The target is a DUF3572 domain-containing protein from Devosia.

Target sequence: MPKTLELTSRSLGDLCLHQLAENPAQLAEFMTMTGYSPDALRRAAGGDGLDRGLIDYFAANEALLLTLCANNSFKPDDFMRVWARLNPAG

Starting nanobody (VHH), numbered sequentially along the chain: QLQLVESGGGLVQAGGSLRLSCTASGSTHVMGWFRQGPGKEREFVAVIILASGFTYYVDSVKGRFTISRDNAKNTLYLQMNSLKSEDTAVYYCAARPNVFDRDWYWGKGTRVTVSS

All structures and binding effects described here are computational predictions, not experimental measurements.

The first design applies R102T to the starting nanobody, the initial incumbent, whose Arg102 rests against target Arg52 despite their shared positive charge. With this mutation, the modelled complex appears far less stable than the incumbent's. No reliable binding arrangement emerges, suggesting that the long arginine side chain contributes more than the charge repulsion costs.

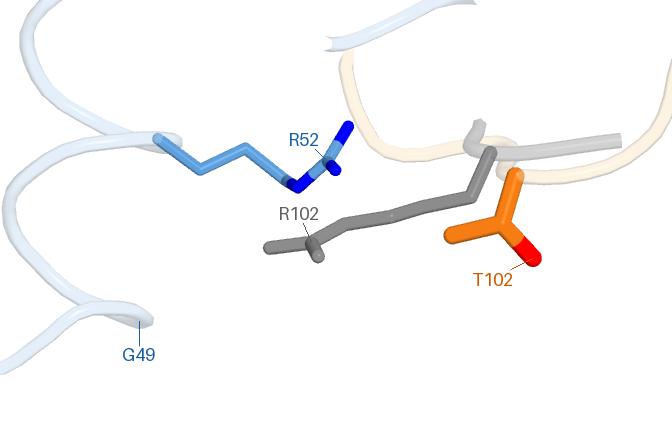
R102T is shown with target Gly49 and Arg52, the old side chain in gray, the new one in orange and target residues in blue. Throughout, dashed lines are the polar contacts of just the one model drawn; the text counts only contacts that most of the models share.

Y56V replaces binder Tyr56, which lies against target Asp77, Met80, Arg81 and Ala84. The mutation is predicted to impair binding severely. The variant cannot be placed on the target with confidence, probably because a short, branched valine cannot cover the stretch of helix that the aromatic ring spans.

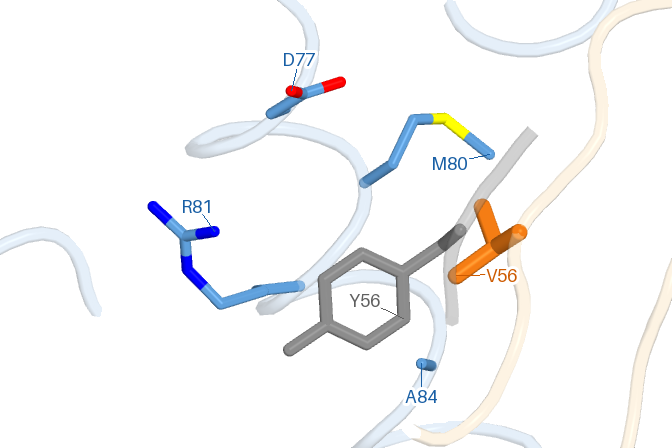
Y56V is shown with target Asp77, Met80, Arg81 and Ala84.

V99I adds one carbon to binder Val99, which touches target Asp56. It helps predicted binding, and the design becomes the incumbent. Ile99 contacts target Tyr57 and Ala60, which are plausibly better partners for a hydrocarbon side chain than a charged aspartate.

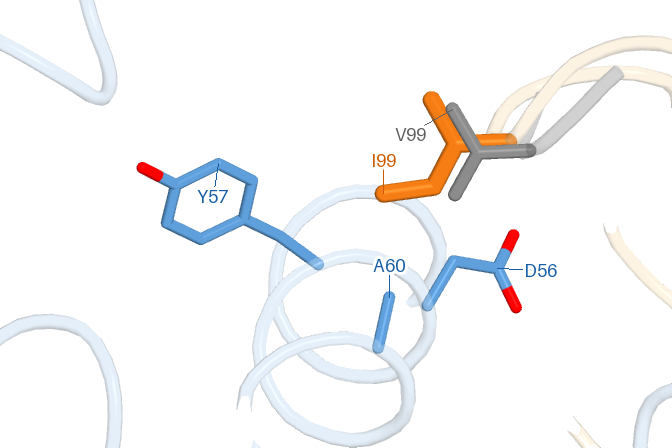
V99I is shown with target Asp56, Tyr57 and Ala60.

I49Q alters binder Ile49, which sits among target Ala59, Ala60, Met80 and Trp83. Evaluated computationally, it looks like a major downgrade from the incumbent. The new contacts are uncertain, but a polar amide would probably give up water in this nonpolar patch without finding compensating hydrogen bonds.

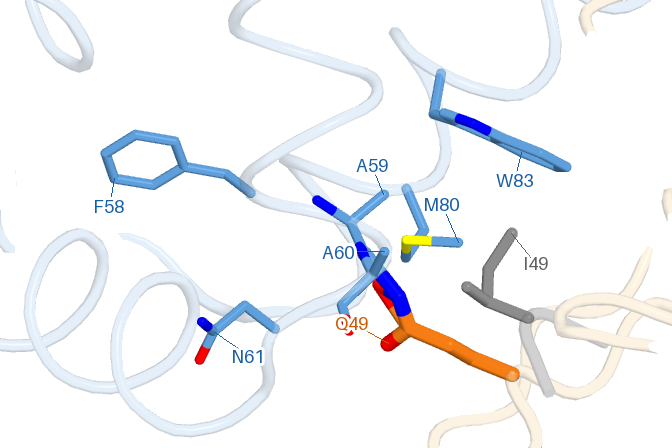
I49Q is shown with target Ala59, Ala60, Met80, Trp83 and their neighbors.

The F54Q design is built from the incumbent, whose Phe54 contacts target Glu62, Leu65, Leu66, Pro76 and Met80. It is predicted to be much the weaker binder. No dependable complex is obtained, and glutamine is likely a poor substitute for a broad hydrophobic ring against these mostly nonpolar residues.

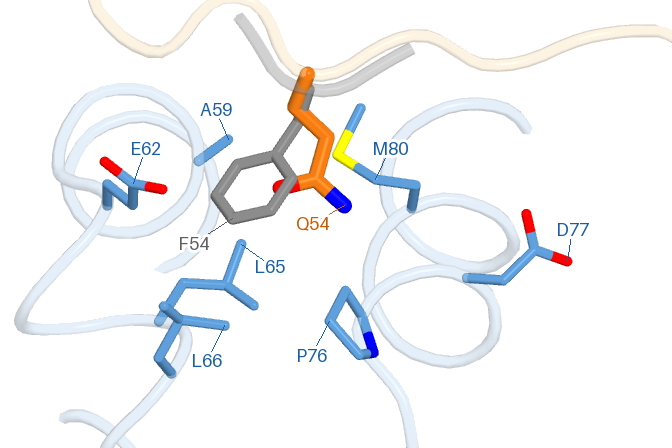
F54Q, laid onto the earlier design's pose, is shown with target Glu62, Leu65, Leu66, Pro76 and Met80.

R102N exchanges the binder arginine lying against target Arg52 for a short, neutral amide. The variant's predicted affinity comes out far behind the incumbent's. Asn102 only grazes Arg52. Elsewhere, binder Arg96 gains a salt bridge to target Asp56 but loses its packing against Asn87, and binder Tyr56 loses the hydrogen bond it makes to target Arg81 in the incumbent. Shortening residue 102 thus seems to disturb the wider interface.

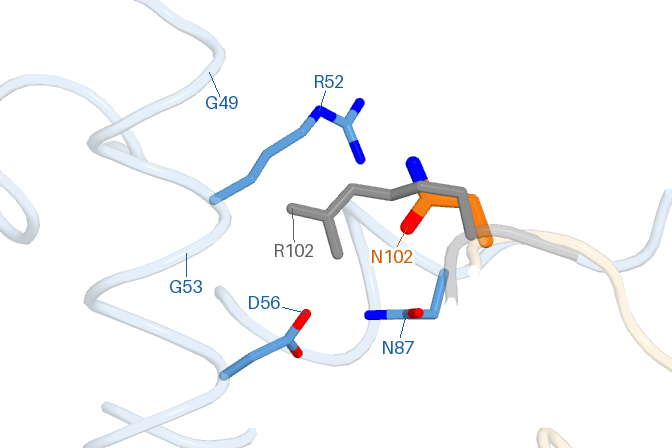
R102N is shown with target Arg52, Gly53, Asp56 and Asn87.

R102S puts a still smaller residue in place of the same arginine beside target Arg52. Carrying it, the computed complex appears much less stable than the incumbent's. Ser102 makes no lasting contact with the target, and binder Arg96 and Tyr56 change just as they do with asparagine. The added salt bridge apparently cannot make up for the lost contacts.

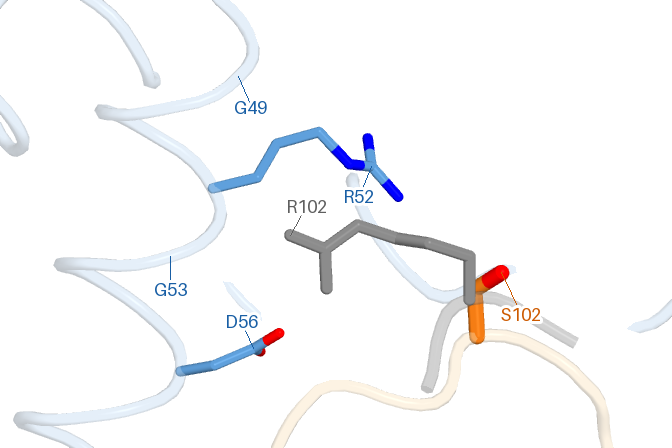
R102S is shown with target Gly49, Arg52, Gly53 and Asp56.

I49V takes one carbon from the binder isoleucine that contacts target Ala59, Ala60, Met80 and Trp83. It greatly impairs modelled binding, and no confident fit to the target is found. Valine is still hydrophobic, so the result suggests that this patch needs isoleucine's full reach as well as its nonpolar character.

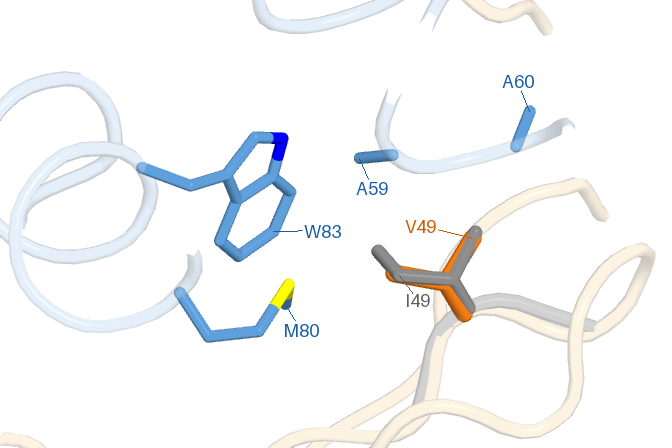
I49V is shown with target Ala59, Ala60, Met80 and Trp83.

Y56Q removes the binder tyrosine that covers target Asp77, Met80, Arg81 and Ala84 and hydrogen-bonds to Arg81. It badly hurts predicted binding, leaving the binding geometry unresolved. Glutamine can also form hydrogen bonds, so this result, taken with that for Y56V, points to the importance of the ring's flat surface and reach.

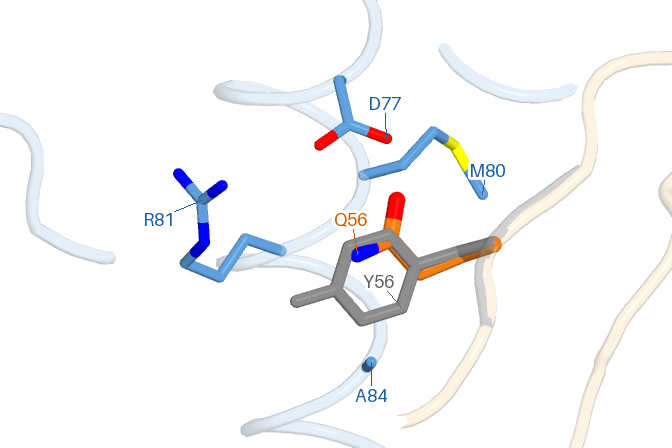
Y56Q, laid onto the earlier design's pose, is shown with target Asp77, Met80, Arg81 and Ala84.

P97I changes binder Pro97, a residue of the third antigen-binding loop (CDR3) with no persistent target contact. By computation, it looks like an upgrade, and it joins V99I in the incumbent. Ile97 has no steady partner on the target either, so contacts do not explain the gain. Lifting proline's backbone constraint may let the loop settle more favorably.

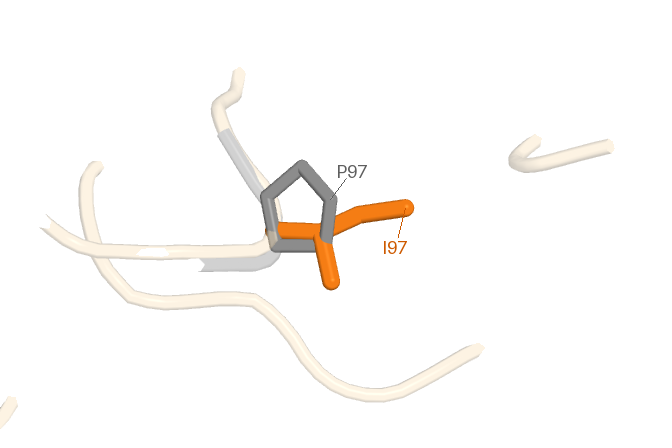
P97I is shown with no target residue close enough to be drawn.

The F54G design removes the incumbent's ring that meets target Glu62, Leu65, Leu66, Pro76 and Met80. It is expected to be by far the weaker binder. The variant has no well-defined placement, consistent with glycine leaving this hydrophobic surface uncovered.

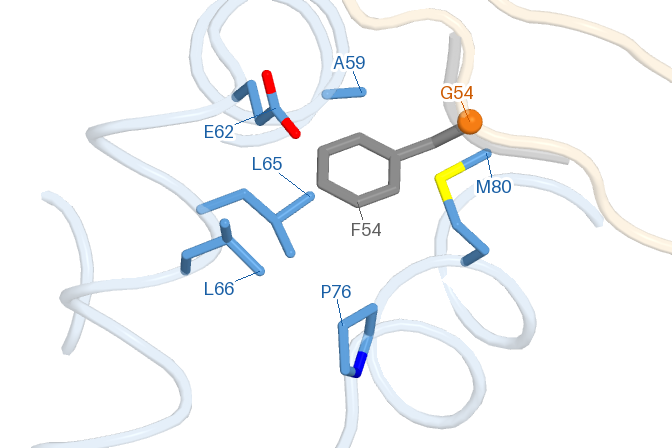
F54G, laid onto the earlier design's pose, is shown with target Glu62, Leu65, Leu66, Pro76 and Met80.

S52G changes binder Ser52, which hydrogen-bonds to the backbone of target Ala59 and touches Ala60 and Glu62. In computed affinity, the variant falls far behind the incumbent. Its contacts cannot be assigned reliably, but glycine has no hydroxyl to supply that bond and may also loosen the binder loop.

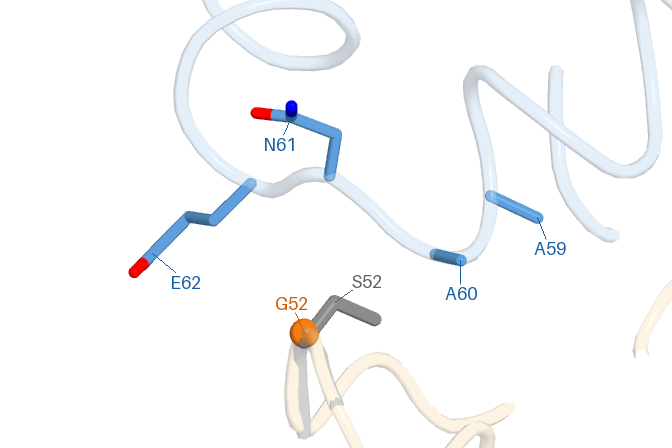
S52G is shown with target Ala59, Ala60, Asn61 and Glu62.

R102D reverses the charge of binder Arg102 where it meets target Arg52. With aspartate there, the predicted complex appears far less stable than the incumbent's. Asp102 does form a salt bridge with Arg52, but binder Phe34, Ile99 and Phe100 lose contact with target Pro88, Ala60 and Asp56, respectively. Arginine's length, or its support of the loop's shape, seems to matter more than local charge matching.

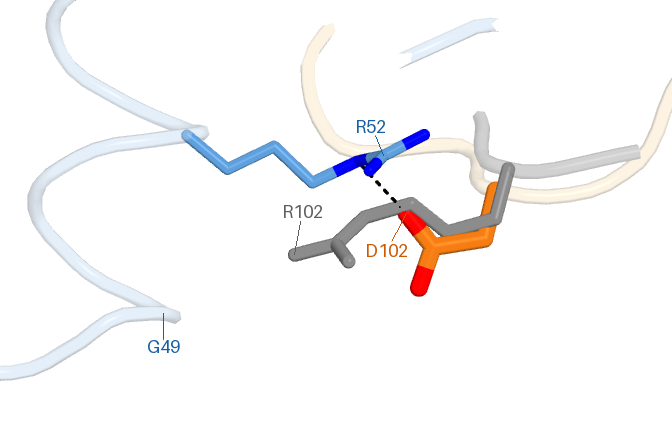
R102D is shown with target Gly49 and Arg52.

V47M lengthens binder Val47, a framework residue in contact with target Trp83. The mutation is computed to impair binding sharply. No trustworthy arrangement is found, possibly because the longer side chain crowds a tryptophan that binder Val30, Ile49 and Trp104 also touch.

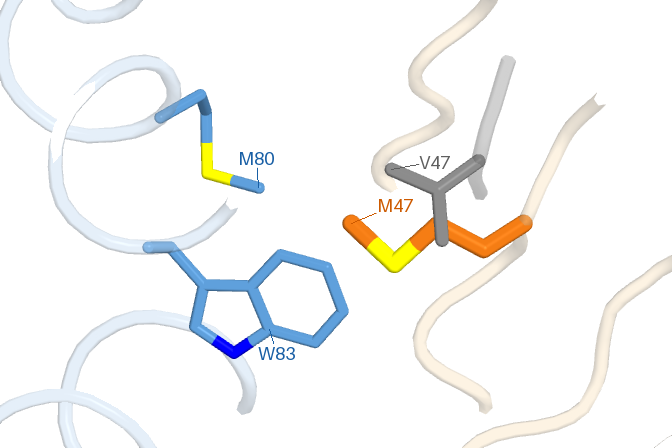
V47M is shown with target Met80 and Trp83.

S52I replaces the binder serine that bonds to the backbone of target Ala59, beside Ala60 and Glu62. It severely hurts modelled binding, and the variant's position on the target is uncertain. Isoleucine adds bulk where glycine removes it, yet both lack the hydroxyl, making the lost hydrogen bond a likely common cause.

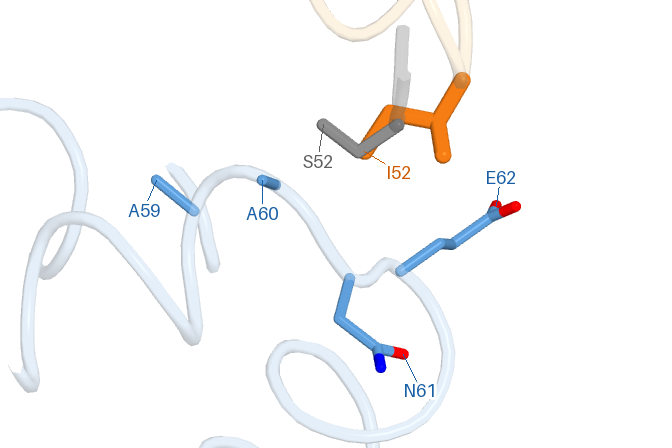
S52I is shown with target Ala59, Ala60, Asn61 and Glu62.

F54L substitutes an aliphatic side chain for the binder ring that spans target Glu62, Leu65, Leu66, Pro76 and Met80. Assessed computationally, it looks like a downgrade from the incumbent. Leu54 keeps Leu65 and picks up target Ala59 but misses the rest. The penalty is milder than with glutamine or glycine, suggesting that hydrophobicity does part of the job and that full coverage needs the ring.

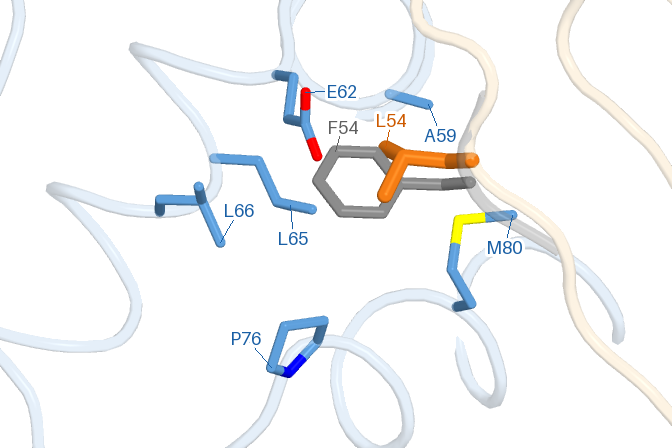
F54L is shown with target Ala59, Glu62, Leu65, Leu66, Pro76 and Met80.

The R96K design is derived from the incumbent, whose Arg96 touches and hydrogen-bonds to target Asn87. It is modelled as the stronger binder and becomes the incumbent. Lys96 keeps both interactions with Asn87 and also reaches target Trp83. Binder Ile99 now contacts Trp83 too, and binder Trp104 gains a hydrogen bond to the Asn87 backbone. The slimmer cationic tip may allow a closer fit of the loop.

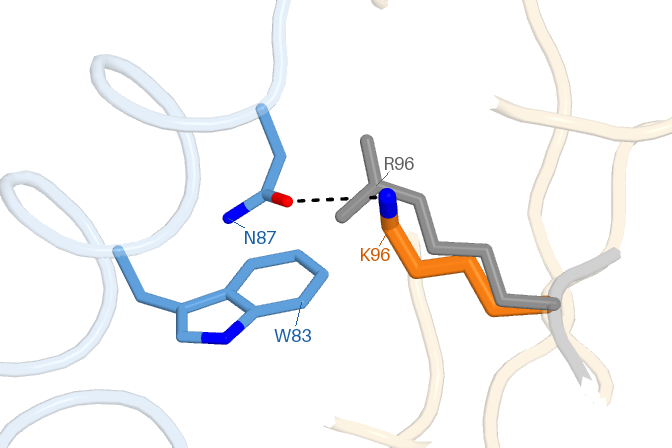
R96K is shown with target Trp83 and Asn87.

V47Y places an aromatic ring where binder Val47 meets target Trp83. The variant's predicted affinity comes out far behind the incumbent's. As with methionine, no reliable complex emerges, which suggests little spare room beside the tryptophan.

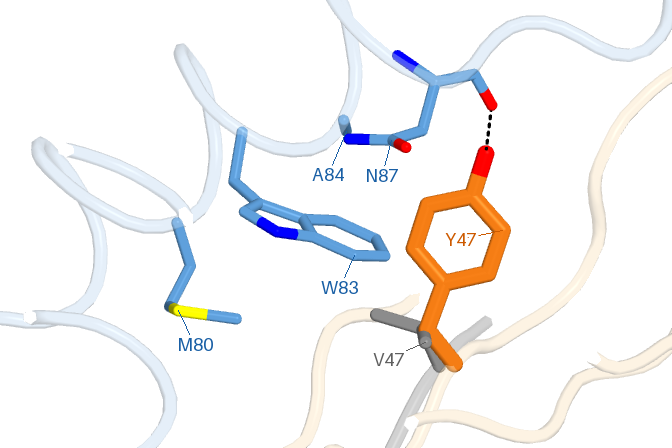
V47Y is shown with target Met80, Trp83, Ala84 and Asn87.

The best design overall carries V99I, P97I and R96K. It is predicted to bind far better than the starting nanobody, and its interface is modelled with confidence.

Final sequence: QLQLVESGGGLVQAGGSLRLSCTASGSTHVMGWFRQGPGKEREFVAVIILASGFTYYVDSVKGRFTISRDNAKNTLYLQMNSLKSEDTAVYYCAAKINIFDRDWYWGKGTRVTVSS

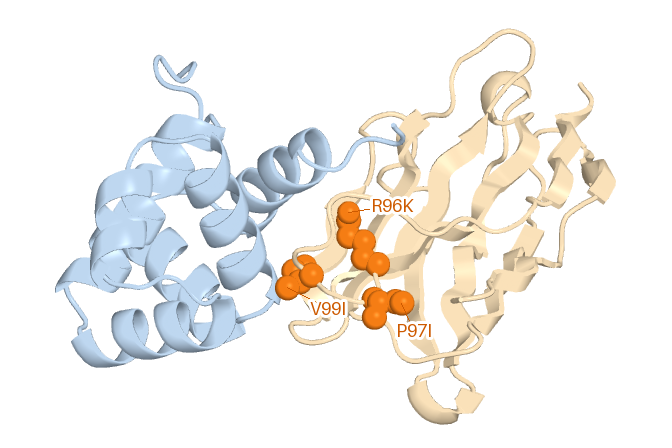
The whole final complex is shown with the target in pale blue, the binder in pale orange and the side chains that differ from the start as orange spheres.

The predictions favor a binder that covers the nonpolar surface of the target's helices with closely fitting side chains. Binder position 54 calls for a phenyl ring over target Leu65, Leu66, Pro76 and Met80, and position 56 for a tyrosine along the helix from Asp77 to Ala84. Beside target Trp83, binder position 49 favors hydrophobic isoleucine and position 47 a compact valine. Position 52 favors serine, whose small hydroxyl can reach the backbone of target Ala59.

In the binder's CDR3, the preferred residues are lysine at 96, against target Trp83 and Asn87, isoleucine at 97 and 99, and arginine at 102, despite the neighboring target Arg52. Binder Phe100 and Trp104 add further contacts, although no mutation tests them. The predictions argue against shrinking the hydrophobic contact residues or making them polar, enlarging residue 47, removing the hydroxyl at 52, and shortening residue 102, even to gain a salt bridge.